Biochemist: The target is tRNA-specific adenosine deaminase from Mahella: MSDKIDRLYKFMSEAIKEAELAAAEGEVPIGAVVAKGDEIIGRGHNQVEGLHDATAHAEMLAIRQAMAAINDWRLDGCELYTTLEPCAMCTGAMMLCRIEQLIYGAPDLKWGCAGTLYNLPRDRRFDRNIEIIAGIGEQRCEEMLKKFFENRRNDN

The starting binder is a nanobody, numbered sequentially: QVQLVESGGGLVQAGDSLTLSCAASGRTFSTYSIGWFRQHPGKEREFVASILINRPFTYYADSVKGRFTISRDDVKNMVYLQMNSLKPEDTAVYYCAARSGDVIYINGKYYQYWGQGTQVTVSS

The two are predicted to dock like this:
């Protein structure tokens, strides 16, 4: 029997590595990967500041890379792992590209649309349902965000 | 307000089967994601299984996958945990937990309502 929980932590650890890259670049430490089977086919981290692009979220970059990797906009059979609960834009993108499972670490009390403010991927009025698992690697995900904002305050 | 009542615990032999039940008292499960957790002596509660509201996606801890089956009956407002091929390692207090929304949370801190727990003891 394959170890599904170990799989969830394995891929979340890769999203966490992307979040660490974001922090090293002066970005909010949010990372994401798209997995198909046992392969990562897309990865991304927050680049809003570096690209001067409010839509340059970890999830968006990972999804775009995944679609390019398979030469298709349809990500059937894919899971998206992200360190922070996705916003309305990113949940919308997941639905349009047919991501089947969303796995996230920490809830986002301000922008979260996969269980906190809204639950867009589970809203029956949309033609899509995305399975949502939350809390994978949550402590590490929250600590990265906390440390990042504490460090920026101290650098002032 | 949701009150959760577990039932079906007991003392069984290794290899036996047992069905746990979770009922909402005076409320429906139709707006709640339901999880089963268990607590071994001296340990934190750990995730066992959960089932989504709208489309019954089920998710299991690796230690129970293939042996346990979660299901829900929204007409009766019941969630069941069918436990097959029980092992001494399954000995624990089993808790039913609920949270509004259609998300599986594997961390118990996100659950708002908890039952009292039911003891399952598996002897070798």
């Amino acid at each position: 029997m394959s170890d599904k929980i170990d799989r969830l932590y394995k891929f979340m650890s890769e999203a966490i590595k992307e979040a660490e890259l974001a922090a090293a670049e002066g970005e909010v430490p949010i990372g994401a990967v798209v997995a198909k089977g046992d392969e990562i086919i897309g990865r991304g981290h927050n680049q809003v500041e570096g690209l001067h692009d409010a839509t340059a979220h970890a999830e968006m970059l990972a999804i775009r890379q995944a679609m390019a990797a398979i030469n298709d906009w349809r990500l059937d059979g894919c899971e998206l792992y992200t360190t922070l609960e996705p916003c309305a834009m990113c949940t919308g993108a997941m639905m349009l590209c047919r991501i089947e499972q969303l796995i996230y670490g920490a809830p986002d009390l301000k922008w979260g649309c996969a269980g906190t403010l809204y639950n867009l991927p589970r809203d029956r009025r949309f033609d899509r349902n995305i399975e949502i698992i939350a809390g994978i690697g949550e402590q590490r995900c929250e600590e990265m965000l906390k440390k990042f904002f504490e460090n920026r305050r101290n650098d002032n | 307000q949701v009150q959760l009542v577990e039932s079906g615990g007991g003392l069984v032999q290794a290899g036996d089967s047992l069905t746990l039940s979770c009922a909402a008292s005076g409320r429906t499960f139709s707006t709640y994601s339901i999880g089963w957790f268990r607590q071994h002596p001296g340990k934190e509660r750990e995730f066992v299984a959960s089932i989504l509201i709208n489309r019954p996606f089920t998710y299991y801890a690796d230690s129970v996958k293939g042996r346990f089956t979660i299901s829900r009956d929204d007409v009766k407002n019941m969630v069941y945990l069918q436990m097959n091929s029980l092992k001494p390692e399954d000995t624990a207090v089993y808790y039913c937990a609920a949270r509004s929304g259609d998300v599986i949370y594997i961390n118990g801190k996100y659950y708002q309502y908890w039952g009292q727990g039911t003891q399952v003891t598996v002897s070798s």

Structural biologist: All structures and binding changes here are computed predictions, unconfirmed by measurement.

Biochemist: Suppose Phe57→Ile is introduced into the binder's CDR2. What happens to binding?

Structural biologist: It is predicted to weaken. Phe57 rests against the target's Glu131, whereas the variant cannot be placed reliably. A branched side chain may be a poor substitute for that flat ring.

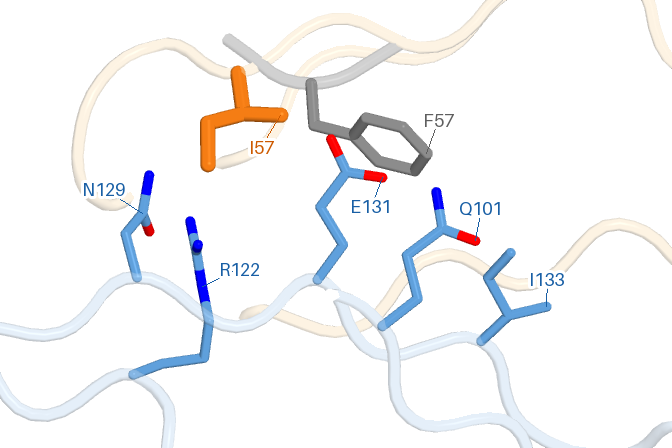
Phe57→Ile near target Glu131 and Ile133, with the old side chain gray, the new one orange and target residues blue. Only one of the repeated predictions is pictured each time, with dashes for its possible hydrogen bonds; some don't hold up in repeat predictions, and the text doesn't count them.

Biochemist: Does Ile104→Val, in CDR3, make it a weaker binder?

Structural biologist: Not weaker, just equivalent in the predictions, so Ile104 stays. Both residues touch target Ile133 and form backbone-to-backbone hydrogen bonds with Ile132 and Ala134. That pairing with a target strand apparently doesn't need the extra methyl group.

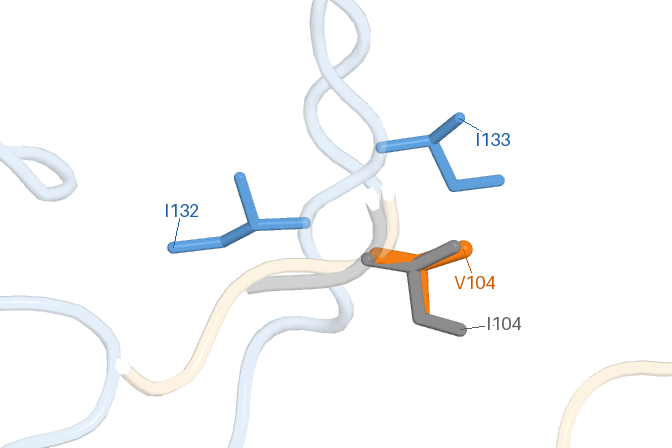
Ile104→Val beside target Ile132 and Ile133.

Biochemist: How would you rate Asp102→Leu, also in CDR3?

Structural biologist: Harmful to predicted binding. Asp102 forms a salt bridge with target Arg122. The variant's pose is uncertain, but leucine cannot pair with a charge, which probably explains the loss.

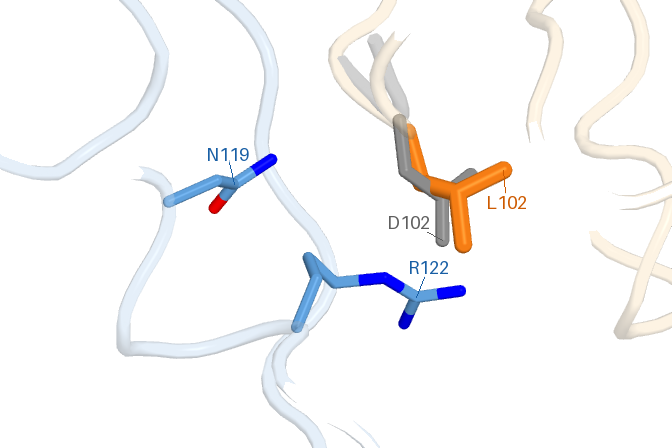
Asp102→Leu with target Asn119 and Arg122.

Biochemist: Do Asn54→Gln in CDR2 and Tyr110→Thr in CDR3 together push affinity up or down?

Structural biologist: Down, as modelled, with no dependable pose. Asn54 lies against target Arg124, while Tyr110 touches Pro107 and hydrogen-bonds to Glu138. Glutamine may be too long or threonine too short, but the two effects can't be separated.

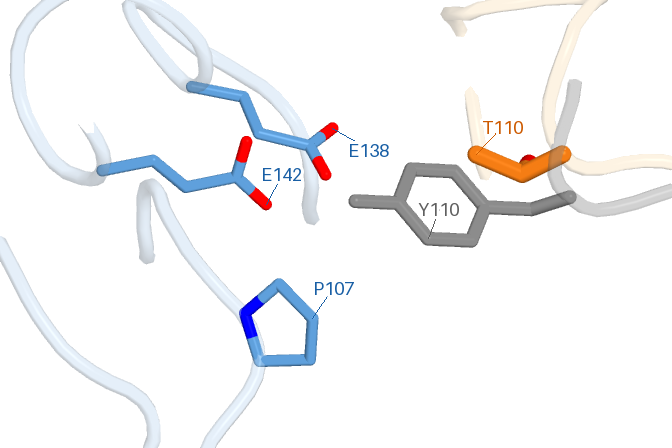
Tyr110→Thr with target Pro107, Glu138 and Glu142.

Biochemist: Does Tyr59→Asn, in CDR2, make the association less stable?

Structural biologist: Yes, it is expected to. Tyr59 covers the target's Lys4, Ile5, Leu8 and Ile133, a largely hydrophobic patch. The variant's position is unresolved, but small, polar asparagine would presumably leave much of that surface bare.

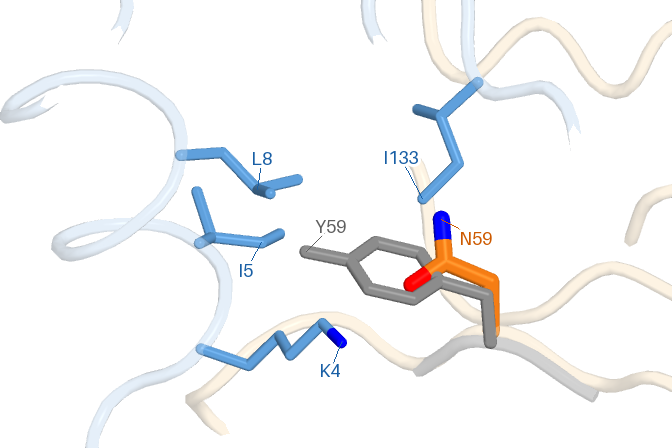
Tyr59→Asn, laid onto the earlier design's pose, with target Lys4, Ile5, Leu8 and Ile133.

Biochemist: After Leu52→Arg in CDR2, does the binder attach better?

Structural biologist: No, it is predicted to attach less well. Leu52 only grazes target Arg122. No trustworthy arrangement emerges for the variant, though a second positive charge there could be repelled.

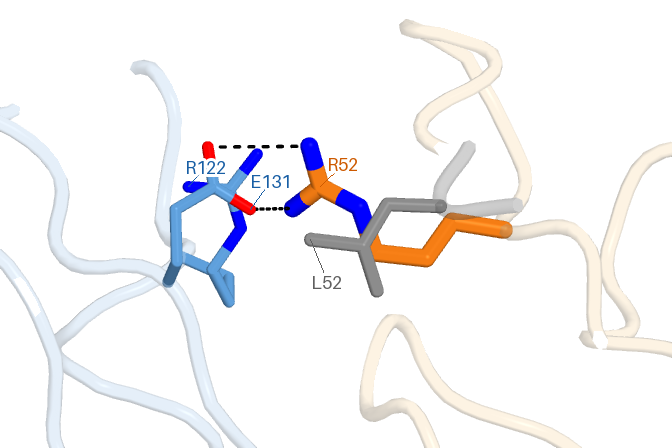
Leu52→Arg near target Arg122 and Glu131.

Biochemist: What happens if Asn54→Asp and Phe57→Ile go in together?

Structural biologist: Predicted binding weakens. The original residues meet target Arg124 and Glu131 respectively, and their replacements' contacts are uncertain. Phe57→Ile is unfavorable alone, so this says little about the aspartate.

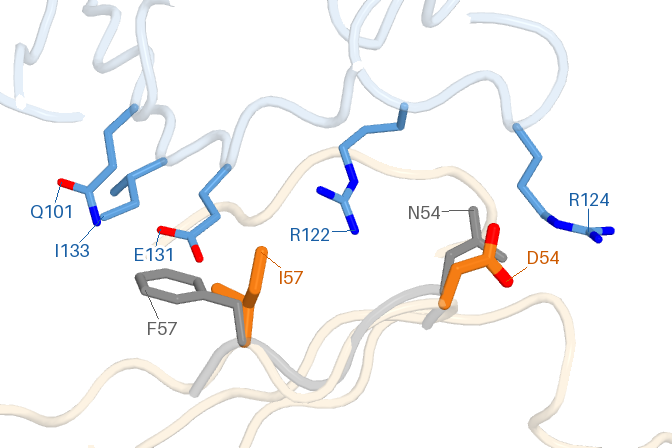
Asn54→Asp and Phe57→Ile, laid onto the earlier design's pose, near target Arg124 and Glu131.

Biochemist: Does Phe57→Leu give a weaker binder?

Structural biologist: Yes, a weaker one by prediction, again without a settled pose. Leucine and isoleucine both keep the hydrophobic character, so I infer that the ring's shape matters against target Glu131.

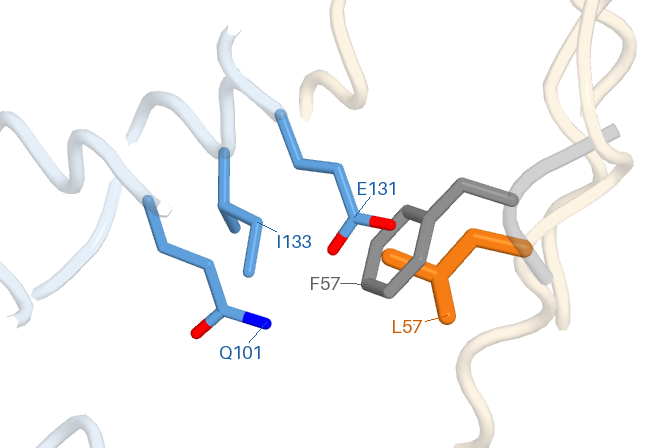
Phe57→Leu with target Gln101, Glu131 and Ile133.

Biochemist: What is your rating of Val103→Phe, in CDR3?

Structural biologist: Most likely harmful, the predictions say. Val103 nestles against target Ile132, right beside the backbone pairing. A bulky ring might crowd that junction, although the variant's placement is too doubtful to show it. The starting sequence remains the best design so far.

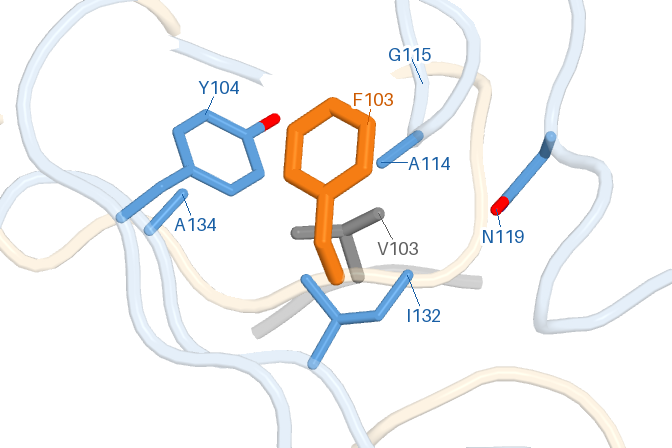
Val103→Phe among target Ala114, Asn119, Ile132 and Ala134.

Biochemist: Which way does Ile106→Val, in CDR3, move affinity?

Structural biologist: Up, by a large predicted margin, making this the best design so far. Valine keeps the backbone hydrogen bond with target Ala134 and the contact with Ile136, and adds Gly135. The smaller side chain may let the loop sit closer. Elsewhere, the binder's framework Asp62 loses both a like-charge encounter with target Asp3 and a hydrogen bond to Lys4's backbone. These modest shifts don't fully explain so large a gain.

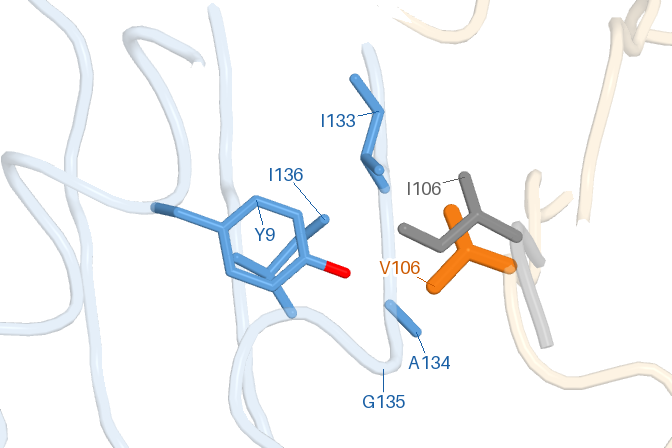
Ile106→Val with target Ala134, Gly135 and Ile136.

Biochemist: Do Ser33→Thr in CDR1 and Tyr110→His make the association less stable?

Structural biologist: No, the modelled association becomes more stable, and both swaps are kept. Neither residue at 33 touches the target consistently. His110, like tyrosine, meets target Pro107 and hydrogen-bonds to Glu138, as a polar ring can. Binder Tyr59 regains contact with target Lys4, while binder Asp62 sheds a like-charge encounter with Asp6, touches Asp3 and bonds to Lys4's backbone again. Neither swap can be credited individually.

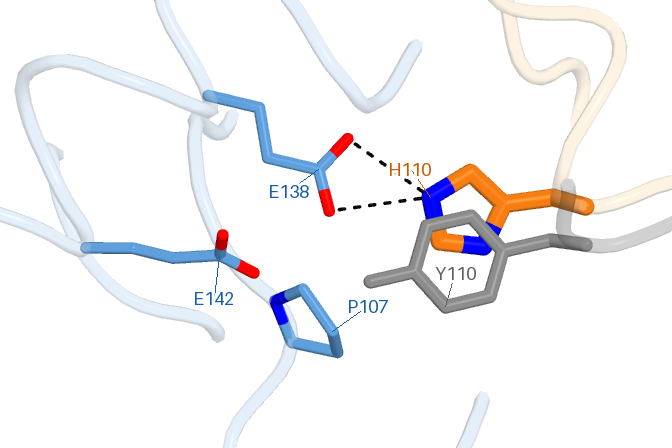
Tyr110→His with target Pro107, Glu138 and Glu142.

Biochemist: With Asn54→Asp as the only new swap, does the binder attach better?

Structural biologist: Yes, it is predicted to, and this becomes the best design so far. Asn54 touches target Arg124 and makes two hydrogen bonds with Arg122. Aspartate keeps the one from its own backbone and adds a salt bridge to Arg124, the likely source of the gain. Binder Arg55 also acquires hydrogen bonds to the backbones of target Arg122 and Arg128, despite nearing Arg122's positive charge, while binder Asp62 releases Asp3 and Lys4. In the earlier pairing, Phe57→Ile may have masked this benefit.

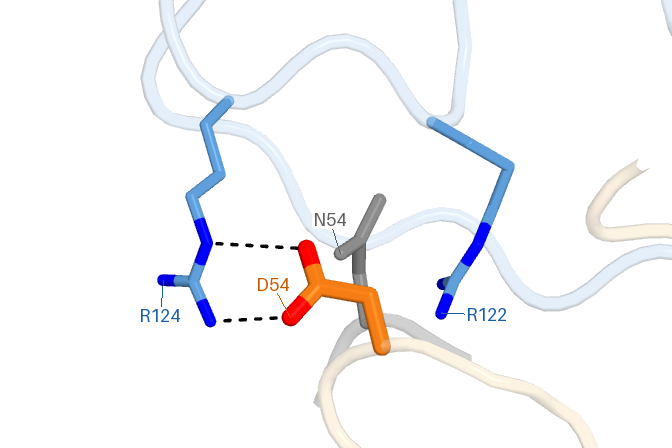
Asn54→Asp with target Arg122 and Arg124.

Biochemist: Suppose Phe57→Tyr is introduced. What happens to binding?

Structural biologist: Little change is predicted, so Phe57 stays. Both rings lie against target Glu131 and Ile133. Tyrosine adds a hydrogen bond to Gln101, and binder Leu52 settles against Glu131, without net benefit. The new bond may merely replace one to water, with the ring itself doing the work.

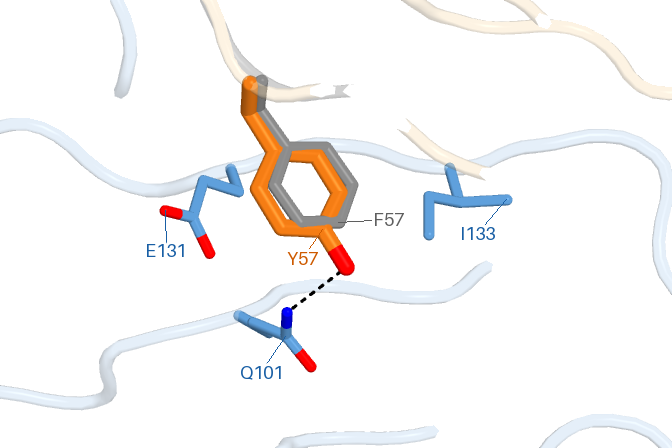
Phe57→Tyr with target Gln101, Glu131 and Ile133.

Biochemist: Does Tyr105→Met, in CDR3, weaken the binder?

Structural biologist: No, it strengthens predicted binding and is carried forward. Tyr105 touches target Ala134 and hydrogen-bonds to the target's Tyr104. Methionine keeps only the Ala134 contact. Its flexible, nonpolar chain may fit more comfortably, but the contacts alone don't account for the improvement.

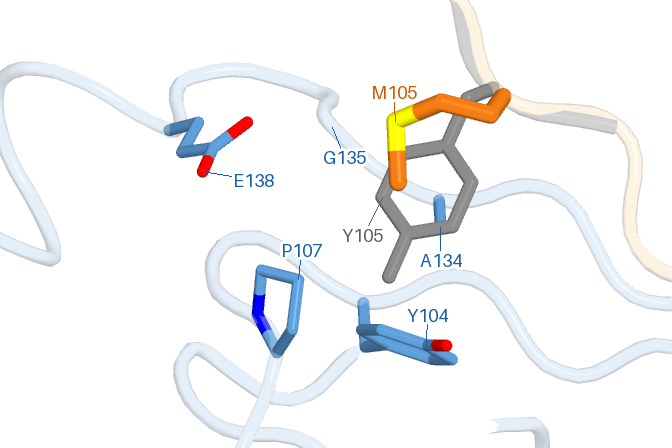
Tyr105→Met with target Tyr104, Pro107 and Ala134.

Biochemist: How would you rate Phe57→Tyr combined with Tyr59→Pro?

Structural biologist: Very harmful, as computed. Tyr59 hydrogen-bonds to target Asp6 and covers Leu8 and Ile133, whereas proline just brushes Asp3. Tyr57 keeps the ring contacts and adds target Met1 and Gln101. Binder Asp54 and Arg55 lose hydrogen bonds to target Arg122, and Arg55 exchanges its Arg124 contact for a salt bridge with Glu131. Binder Asp62 picks up target Lys4 and Ile5. Since Phe57→Tyr alone is about neutral, proline is the likely cause, removing a broad contact and perhaps distorting the backbone.

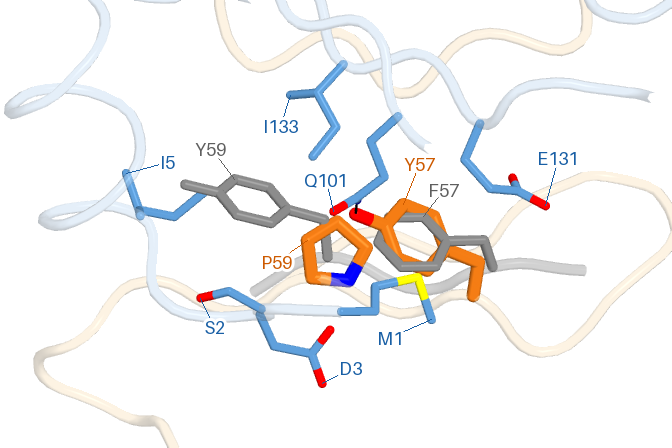
Phe57→Tyr and Tyr59→Pro with target Met1, Asp3, Gln101, Glu131 and Ile133.

Biochemist: Does Leu52→Lys push affinity up or down?

Structural biologist: Sharply down in the predictions, so Leu52 stays. Leucine skims target Arg122, Glu131 and Ile132. Lysine gains a salt bridge with Glu131 but brings positive charge close to Arg122. Binder Asp54 and Arg55 lose their hydrogen bonds to that arginine, and Arg55 leaves target Arg124. Repulsion plausibly outweighs the new bridge, which fits the result for Leu52→Arg.

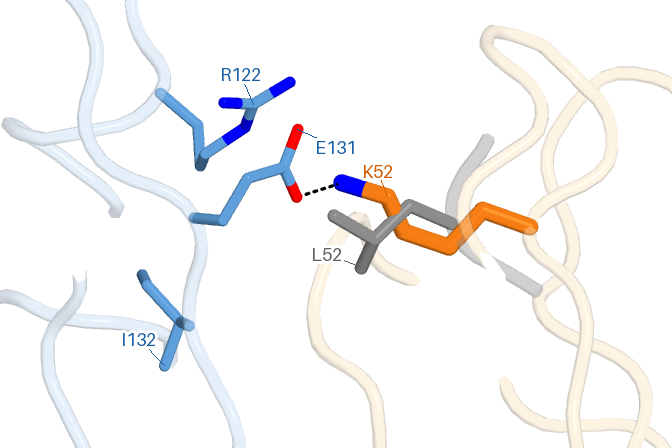
Leu52→Lys with target Arg122, Glu131 and Ile132.

Biochemist: Which design is best overall?

Structural biologist: The one carrying Ser33→Thr, Asn54→Asp, Tyr105→Met, Ile106→Val and Tyr110→His. It is predicted to bind far better than the start, with a confidently modelled interface.

Its sequence is: QVQLVESGGGLVQAGDSLTLSCAASGRTFSTYTIGWFRQHPGKEREFVASILIDRPFTYYADSVKGRFTISRDDVKNMVYLQMNSLKPEDTAVYYCAARSGDVIMVNGKHYQYWGQGTQVTVSS

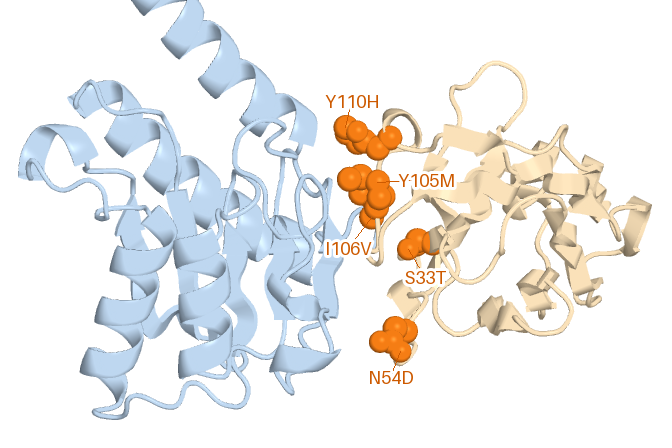
The final complex, with the target pale blue, the binder pale orange and side chains that differ from the start as orange spheres.

Biochemist: What does this target want from a binder?

Structural biologist: The predictions favor a CDR3 whose backbone, at 104 and 106, pairs with target Ile132 and Ala134. Along it they prefer nonpolar side chains: valine at 103, isoleucine or valine at 104, methionine at 105 and valine at 106.

They also favor complementary charges, with binder aspartates at 54 and 102 facing target Arg124 and Arg122. On the other flank, binder Asn107, Lys109 and a hydrogen-bonding ring at 110 engage target Glu138. In CDR2, phenylalanine or tyrosine at 57 covers target Glu131 and Ile133, and tyrosine at 59 covers Leu8 and Ile133.

They argue against positive charge at binder position 52, replacing the rings at 57 or 59 with smaller side chains, removing the acid at 102, or adding bulk at 103. An extra hydrogen bond or salt bridge does not by itself improve predicted binding, especially when it disturbs the contacts around it.